Designing a Minibinder for a Vibrio DUF6795 Protein

A surface of β-strands and loops that mixes aliphatic, aromatic, polar and charged side chains poses a chemical problem: a binder must cover the nonpolar patches without stranding the polar groups between them. Such a site was presented by a DUF6795 domain-containing protein from Vibrio, possibly a single domain of it. All structures and binding outcomes here came from computation, and none was measured.

Target sequence: MNKEDFYEYTPHISGKIFNHKNPIANQEIVFGINSEKVNKEIICKTDNNGSFSFNSIFVERDKETEVIFSEKRVSLYIITEYEGKRAILWNSTLSGFEVTDFERNNLGSLRCDLDSPITSFSFRNENANSAPIYVYSQCSLFGYFESEAIGE

Starting binder sequence: QRRRRRARRKFVEFARRIPNPKDLRLYFQIQSRVDRVRWYLEQQGRKNSEAMKLAEEIEEDLGKANPPEVRKMLRRLLKLFRKEQKKKQ

The two are predicted to dock like this:
């Protein structure tokens, strides 16, 4: 019942990182958020199983001028630097106020092999007349209608 | 199609090496915008339009551009796409 006071700006994020099926422990993971209301980086370290997480971020509705925009853009990245190379676990620019099912489901269960190529994933927009939402990731995502491995 | 795949691969290799992670958002933002513009044009049967050609050029050049150049590319693409959308009427 507090939805009118706050809304979920980013979902809970949880995942695991591997190198060729071996969990990567004690690895720094960077979660970057860039939007009109929030601009920051949050850092955590993976545990012994290679697992990491970031809490949901909620934003207060009543104290901000949110009415002006028909679409909201939030740029998210989740990265790590491993063996001198940047791994891209998630990179997207999302629009709309609500965290969608594909965002919640995928960001809540990322499984990322850092030897995997970066893949472009196409998710259907909730508005059938709007272009897909594109996510770039080295993780195994699901619920997309099209994907293309595009780089190492 | 092969040319596009090669261009995207080069961009991704470049993106892995971008020194400032904050610039990542800009480069992927324009890549996502290129994908969206291409999708709309394909749905409209306009694969040979000026906007499509510009989107392809941007995709080819994105891995060589600095942040000011990327912002300029984005502005050019949006301006041209909007112009073409008006002509649809």
């Amino acid at each position: 019942m507090n939805k009118e006071d706050f809304y979920e700006y980013t979902p809970h994020i949880s995942g695991k990182i591997f190198n060729h099926k071996n969990p990567i422990a004690n690895q720094e993971i960077v979660f970057g958020i860039n939007s009109e209301k929030v601009n920051k980086e949050i850092i955590c370290k993976t545990d012994n199983n290679g697992s990491f997480s970031f809490n949901s971020i909620f934003v207060e509705r009543d104290k901000e001028t949110e009415v002006i925009f028909s679409e909201k853009r939030v740029s998210l990245y989740i990265i790590t630097e491993y063996e001198g190379k940047r791994a891209i676990l998630w990179n997207s620019t999302l629009s709309g106020f609500e965290v969608t099912d594909f965002e919640r489901n995928n960001l809540g269960s990322l499984r990322c092999d850092l030897d995997s190529p970066i893949t472009s994933f196409s998710f259907r927009n909730e508005n059938a007349n709007s272009a897909p939402i594109y996510v770039y990731s080295q993780c195994s995502l699901f619920g997309y209608f099209e994907s293309e491995a595009i780089g190492e | 199609q092969r040319r596009r795949r090669r261009a995207r691969r080069k961009f991704v290799e470049f993106a892995r090496r971008i020194p400032n992670p904050k610039d990542l958002r800009l480069y992927f933002q324009i890549q996502s915008r290129v994908d969206r513009v291409r999708w709309y044009l394909e749905q409209q049967g306009r694969k040979n339009s000026e906007a499509m050609k510009l989107a392809e050029e941007i995709e080819e050049d994105l891995g060589k551009a600095n942040p000011p150049e990327v912002r300029k590319m984005l502005r050019r693409l949006l301006k041209l796409f909007r112009k073409e959308q008006k002509k649809k009427q």

The 89-residue binder engaged the site with two helices. Helix 1 lay against target Ile118, Glu148 and Ile150, while helix 2 ran from target Tyr77 past Asn91 and Tyr136 to the loop around Ala131. Each mutant was made from the current lead, initially the starting design, and compared with it.

1. The first mutant was V12L/R16Q/R36E. Binder Val12 had packed on target Ile118 and Ile150, Arg16 had hydrogen-bonded to target Arg86, Gln138 and Glu152, and Arg36 had sat near target Arg73. The ranking was essentially unchanged, so the starting design stayed. Leu12 reached target Tyr136 and Glu36 formed a salt bridge with Arg73, but Gln16 lost Gln138 and Glu152. Gains and losses may have cancelled.

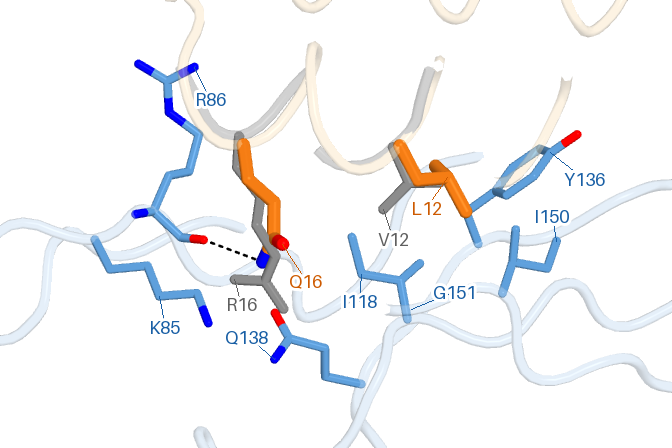
R16Q and V12L near target Arg86, Ile118 and Ile150, with old side chains gray, new ones orange and target residues blue. In every panel, a dashed line is a polar contact in that particular model; some don't hold up in repeat predictions, and the text doesn't count them.

2. P21D/R36H replaced binder Pro21, which rested on target Tyr77 and Ile79, and Arg36, which rested on target Ala131 and Tyr134. The mutant ranked far lower and could not be placed reliably on the target. A carboxylate may have suited the largely nonpolar patch under position 21 poorly.

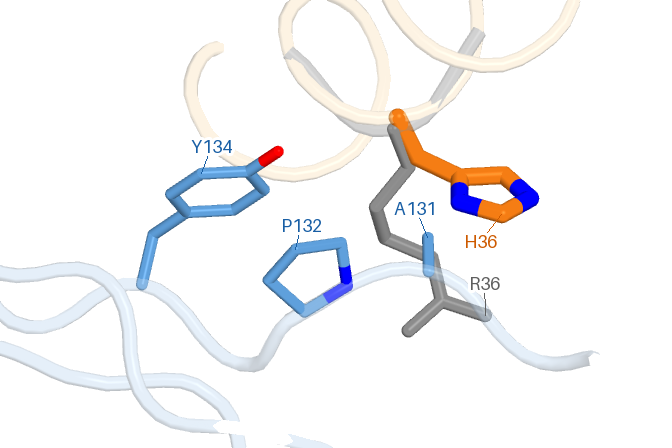
R36H, laid onto the earlier pose, beside target Ala131, Pro132 and Tyr134.

3. In R8K/F28Q/Q29M, binder Arg8 had bonded to target Ser120 and Glu148, Phe28 had covered target Ile88, Asn91 and Tyr136, and Gln29 had grazed target Thr93. Predicted affinity decreased sharply, and no dependable binding mode emerged. Loss of either the nonpolar ring or the guanidinium group could have been responsible.

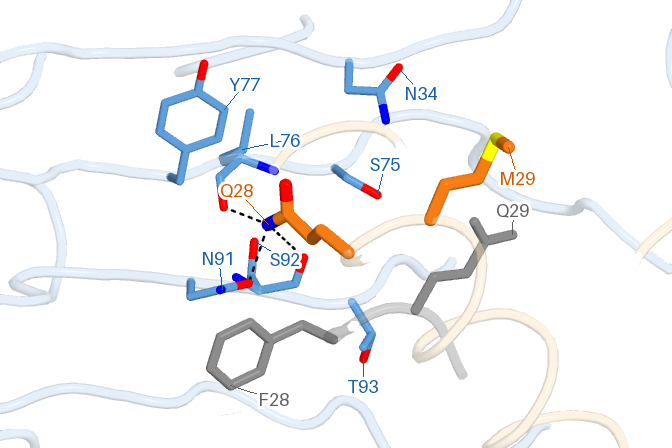
F28Q and Q29M near target Asn34, Ser75, Asn91 and Thr93.

4. S32H/D35Q altered the middle of helix 2, where Ser32 scarcely reached target Tyr134 and Tyr136, and Asp35 packed on the first and hydrogen-bonded to the second. This mutant was predicted to bind far better and became the current lead. His32 hydrogen-bonded to target Asn91 and packed on Ser92, Thr93 and both tyrosines. Gln35 kept the Tyr136 bond while lying against both rings. Together they apparently filled underused space with groups able to pack and hydrogen-bond at once.

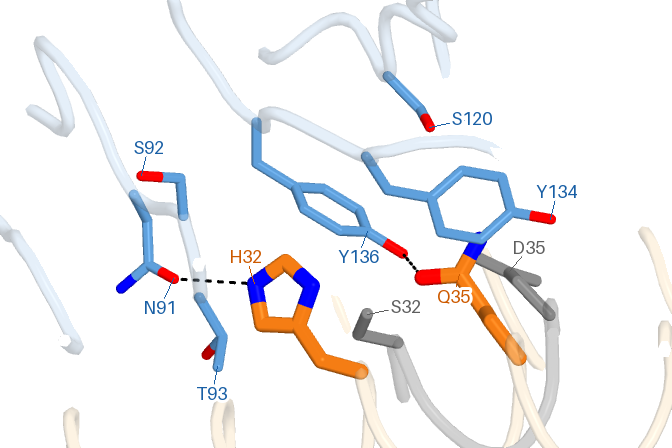
S32H and D35Q among target Asn91, Thr93, Tyr134 and Tyr136.

5. E13V/R33L exchanged two charged binder residues, neither in steady contact with the target. The pair was computed to be strongly unfavorable. The new side chains made no steady contact either, and although binder Arg8 slipped off target Ile150, the contacts did not explain so large an effect.

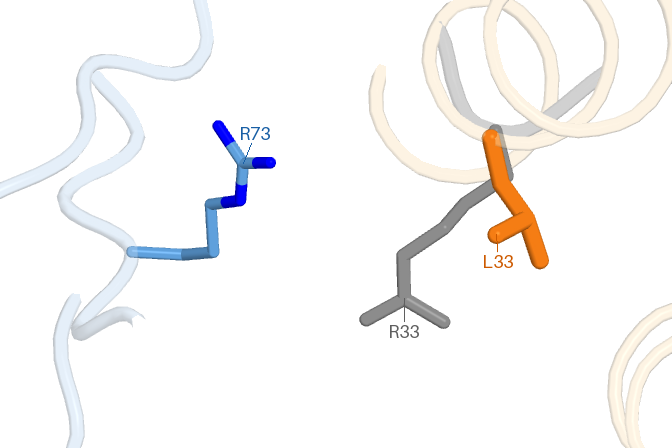
R33L near target Arg73.

6. E13K/R16L/R36Y changed binder Glu13, which lacked a steady partner, Arg16, which bonded to target Arg86 and Gln138, and Arg36, which lay on target Ala131 and Tyr134. It ranked much lower, with its placement uncertain. Leucine could not form side-chain hydrogen bonds at position 16, one possible cause among the three substitutions.

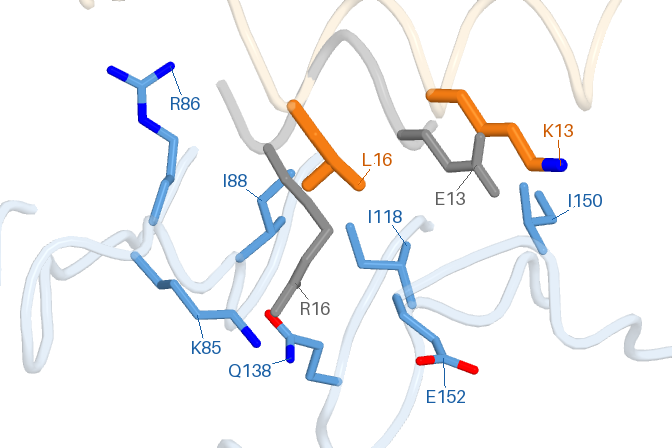
R16L and E13K near target Lys85, Arg86, Gln138 and Glu152.

7. Before R9K/P21R, binder Arg9 had touched target Ile150, and Pro21 had touched target Tyr77. Predicted affinity hardly moved, and the current lead was retained. Lys9 formed a salt bridge with target Glu152, while Arg21 formed one with target Glu41 and lay across Val30, Tyr77 and Ile79. Lost backbone hydrogen bonds from binder Arg16 and Pro19 to target Arg86 may have offset these gains.

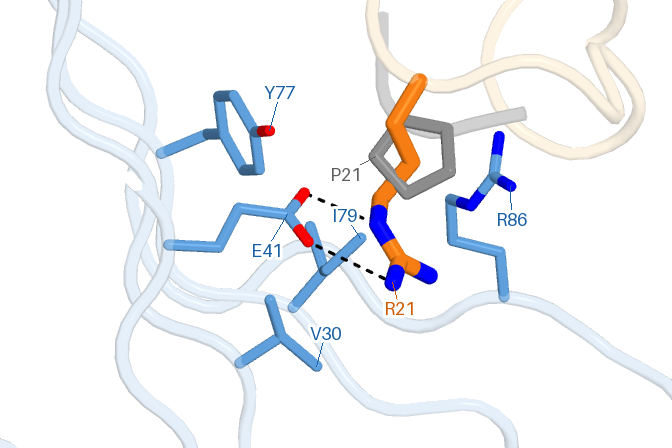
P21R beside target Val30, Glu41, Tyr77 and Ile79.

8. A15N/H32W replaced binder Ala15, which only brushed target Arg86 and Ile88, and His32, the partner of target Asn91. The mutant was predicted to bind far worse and yielded no trustworthy pose. The indole may have been unable to reproduce the fit and hydrogen bond of the smaller imidazole.

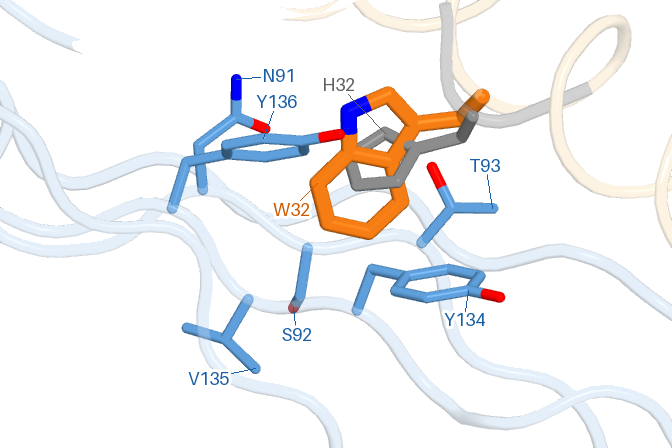
H32W among target Asn91, Thr93, Tyr134 and Tyr136.

9. R25N/F28V/Q35V shortened three binder side chains: Arg25 on target Asn34, Phe28 on target Ile88, Asn91 and Tyr136, and Gln35 on target Tyr134 and Tyr136. The ranking fell steeply. Asn25 still bonded to Asn34, but neither valine reached Tyr136, and binder His32 lost its Asn91 bond. The valines were probably too short to cover the center of the site.

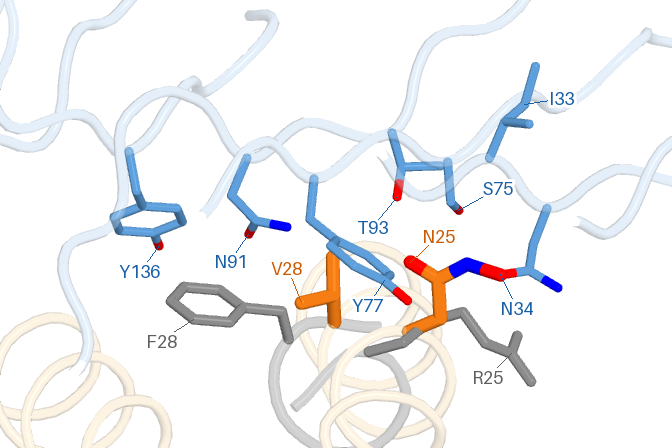
R25N and F28V near target Asn34, Tyr77, Asn91 and Tyr136.

10. Q31K/H32F removed binder Gln31 and His32, hydrogen-bonded to target Tyr136 and Asn91, respectively. A large decrease in predicted affinity followed. Lys31 still packed on Tyr136, and Phe32 covered much the same surface as histidine, but both bonds were gone. Packing alone seemed insufficient here.

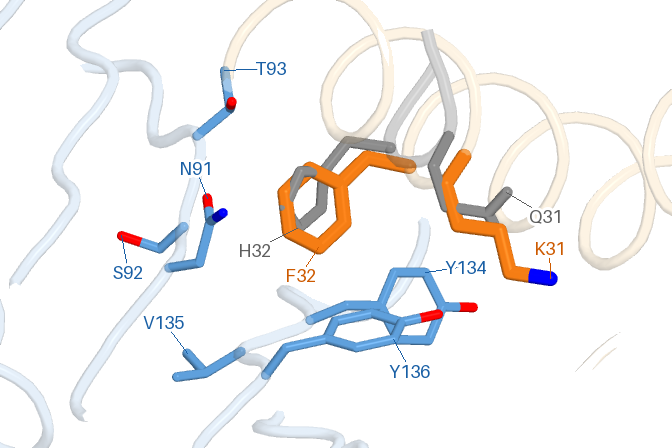
H32F and Q31K near target Asn91, Tyr134 and Tyr136.

11. In R16Y/P21D, binder Arg16 had engaged target Lys85, Arg86, Ile118 and Gln138, and Pro21 had rested on target Tyr77. The mutant ranked far lower. The binder shifted, bringing Tyr16 against target Ile150 through Glu152 and Asp21 close to target Glu81, while binder Arg8 lost its salt bridge to target Glu148. Bulk at position 16 and charge repulsion at 21 were both plausible causes.

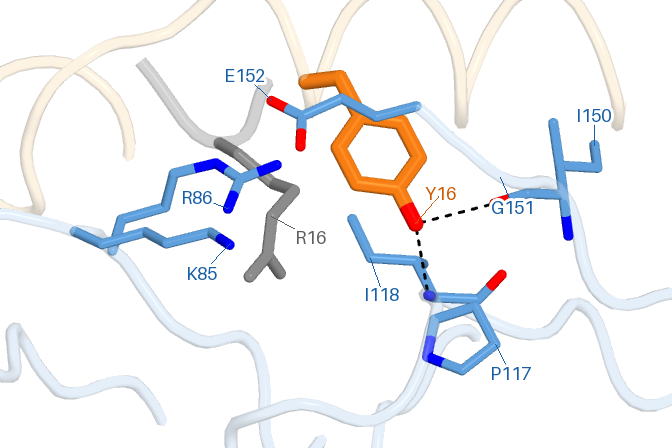
R16Y near target Arg86, Ile118, Ile150 and Glu152.

12. Q35Y/W39T changed binder Gln35, on target Tyr134 and Tyr136, and Trp39, spread over the target loop from Asn129 to Pro132. These substitutions were computed to be highly unfavorable. In a displaced pose, Tyr35 met target Arg73, Thr93 and Ser95, and Thr39 made almost no contact. Losing the broad indole may have released this end of the helix.

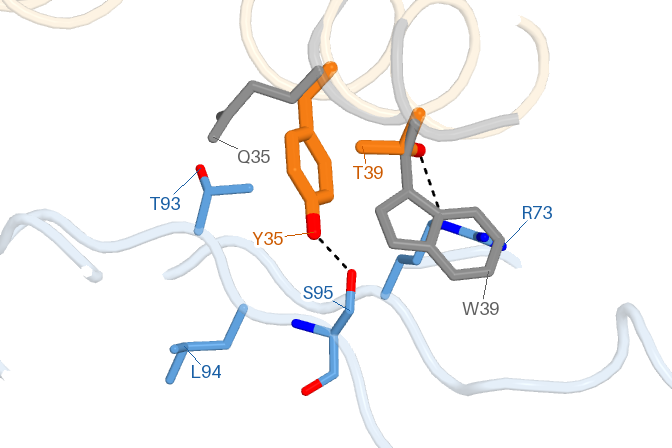
Q35Y and W39T near target Arg73, Thr93 and Ser95, with the old binder laid onto the new pose.

13. R9V/V12R/H32M replaced binder Arg9 and Val12, both on target Ile150, and His32, bonded to target Asn91. Predicted affinity decreased. The binder moved, leaving Val9 and Arg12 with little contact and Met32 on target Tyr136, away from Asn91. A charged side chain at 12 probably fitted poorly over the nonpolar patch that valine had covered.

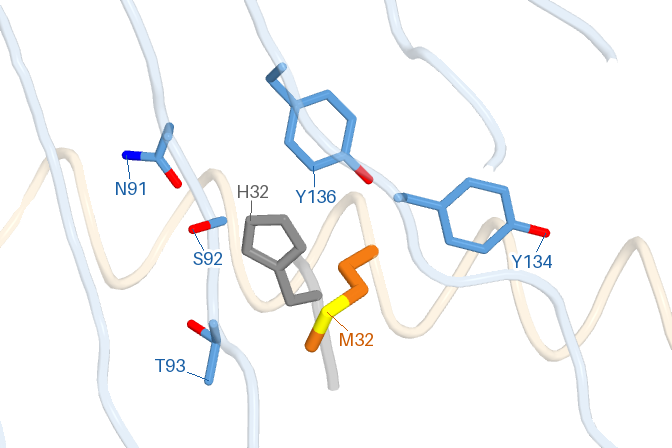
H32M near target Asn91, Tyr134 and Tyr136.

14. L24Y/F28M involved neighboring turns of helix 2, where Leu24 touched target Ile79 and Arg86, and Phe28 touched target Ile88, Asn91 and Tyr136. The mutant ranked higher and became the current lead. Tyr24 kept the leucine's partners, took over Ile88 and hydrogen-bonded to Asn91, while Met28 stayed on Asn91 and Tyr136. The flexible methionine may have made room for the new ring, although neither substitution was tested alone.

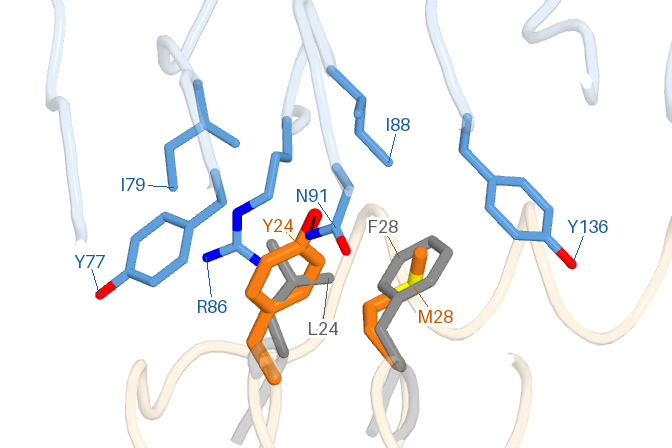
L24Y and F28M among target Ile79, Ile88, Asn91 and Tyr136.

15. In R9N/I18V/R25E, binder Arg9 had skimmed target Ile150, the Ile18 backbone had bonded to target Arg86, and Arg25 had bonded to target Tyr77. Predicted binding was much worse. Asn9 packed on Ile150, Val18 kept its bond, and Glu25 reached target Asn34, but binder Ala15 and Arg16 lost backbone bonds to Arg86. Placing an acid in the vicinity of target Glu41 may also have been costly.

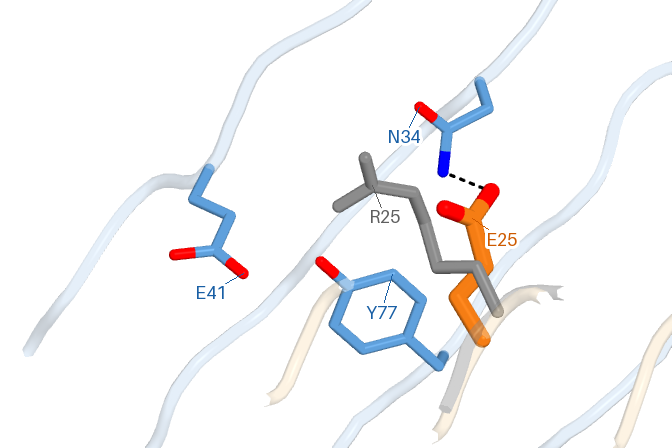
R25E near target Asn34, Glu41 and Tyr77.

16. A15Q/R16Q changed two binder residues whose backbones hydrogen-bonded to target Arg86. It ranked far below the current lead. Gln15 hardly met Arg86, and Gln16 kept a bond to that residue's backbone but lost the main-chain pairing. Because Gln16 had been tolerated in mutant 1, crowding at position 15 was the likelier cause.

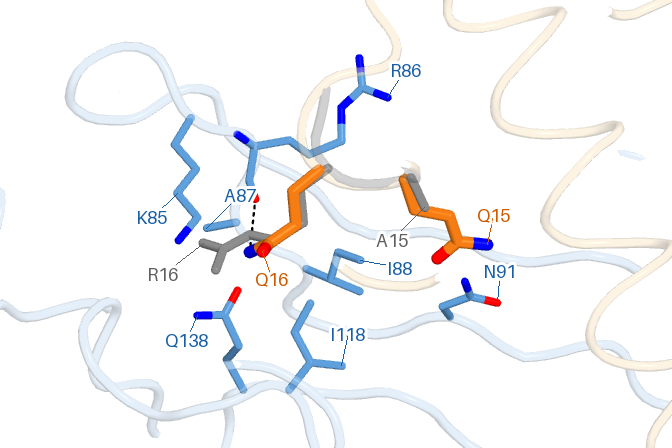
R16Q and A15Q near target Lys85, Arg86 and Ile88.

17. R9K/R16Q/P21R replaced binder Arg9 and Pro21, in marginal contact with target Ile150 and Glu41, respectively, and Arg16, which bonded to target Arg86 but lay near the positive Lys85. Predicted affinity increased, making this the current lead. Lys9 packed on target Glu152, and Arg21 paired with Glu41 over Val30 and Ile79. Gln16 preserved the Arg86 bonds without repelling Lys85. R9K/P21R had been neutral in mutant 7, so the gain may have depended on Gln16, on the intervening L24Y/F28M, or on both.

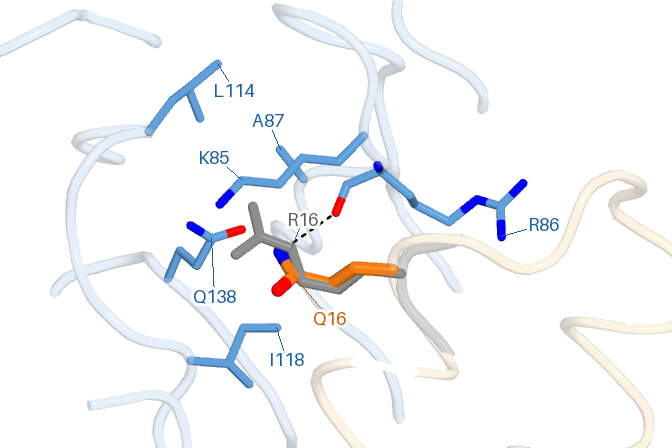
R16Q beside target Lys85, Arg86 and Ile118.

18. In M28P/Q31S/R36Q, binder Met28 had packed on target Asn91 and Tyr136, Gln31 had bonded to Tyr136, and Arg36 had lain on target Ala131 near Arg73. The combination was computed to be very unfavorable. Ser31 kept the bond and Gln36 added target Tyr134, but Pro28 left Asn91. Proline, which lacks a backbone NH, probably disturbed helix 2.

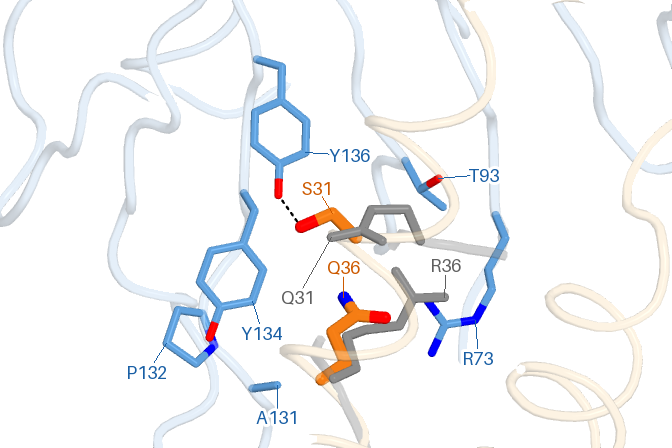
R36Q and Q31S near target Arg73, Ala131, Tyr134 and Tyr136.

The best design was mutant 17, which carried R9K/R16Q/P21R/L24Y/F28M/S32H/D35Q. It ranked far higher than the starting design, and its interface was predicted with confidence.

Final binder sequence: QRRRRRARKKFVEFAQRIPNRKDYRLYMQIQHRVQRVRWYLEQQGRKNSEAMKLAEEIEEDLGKANPPEVRKMLRRLLKLFRKEQKKKQ

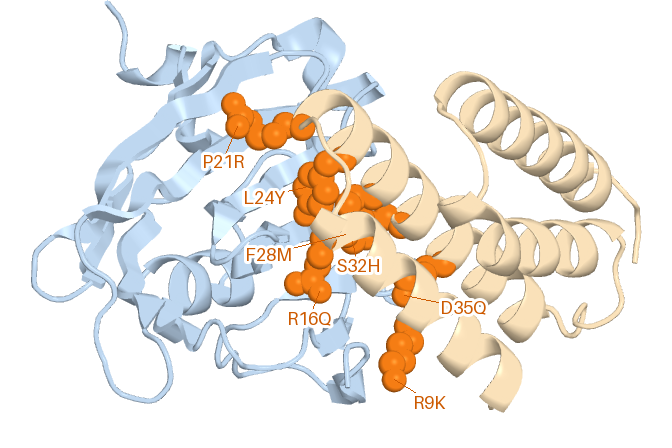
The final complex, with the target pale blue, the binder pale orange and side chains that differ from the start as orange spheres.

At the center of this site, the predictions favored binder side chains that could both pack and hydrogen-bond: Tyr24 and His32 at target Asn91, and Gln31 and Gln35 at target Tyr136, with a sizable nonpolar residue such as methionine at 28. Toward the edges, they favored Arg8 against target Ser120 and Glu148, an aliphatic residue at 12 on target Ile118 and Ile150, Arg21 and Arg25 toward target Glu41, and Trp39 and Tyr40 on the target's Ala131 loop. Small Ala15 and polar Gln16 were compatible with backbone bonding to target Arg86.

The predictions argued against acids at binder positions 21 and 25, larger residues at 15, valine, glutamine or proline at 28, and replacing His32 with a hydrophobic residue. Since every mutant combined substitutions, these preferences remained inferences about individual positions.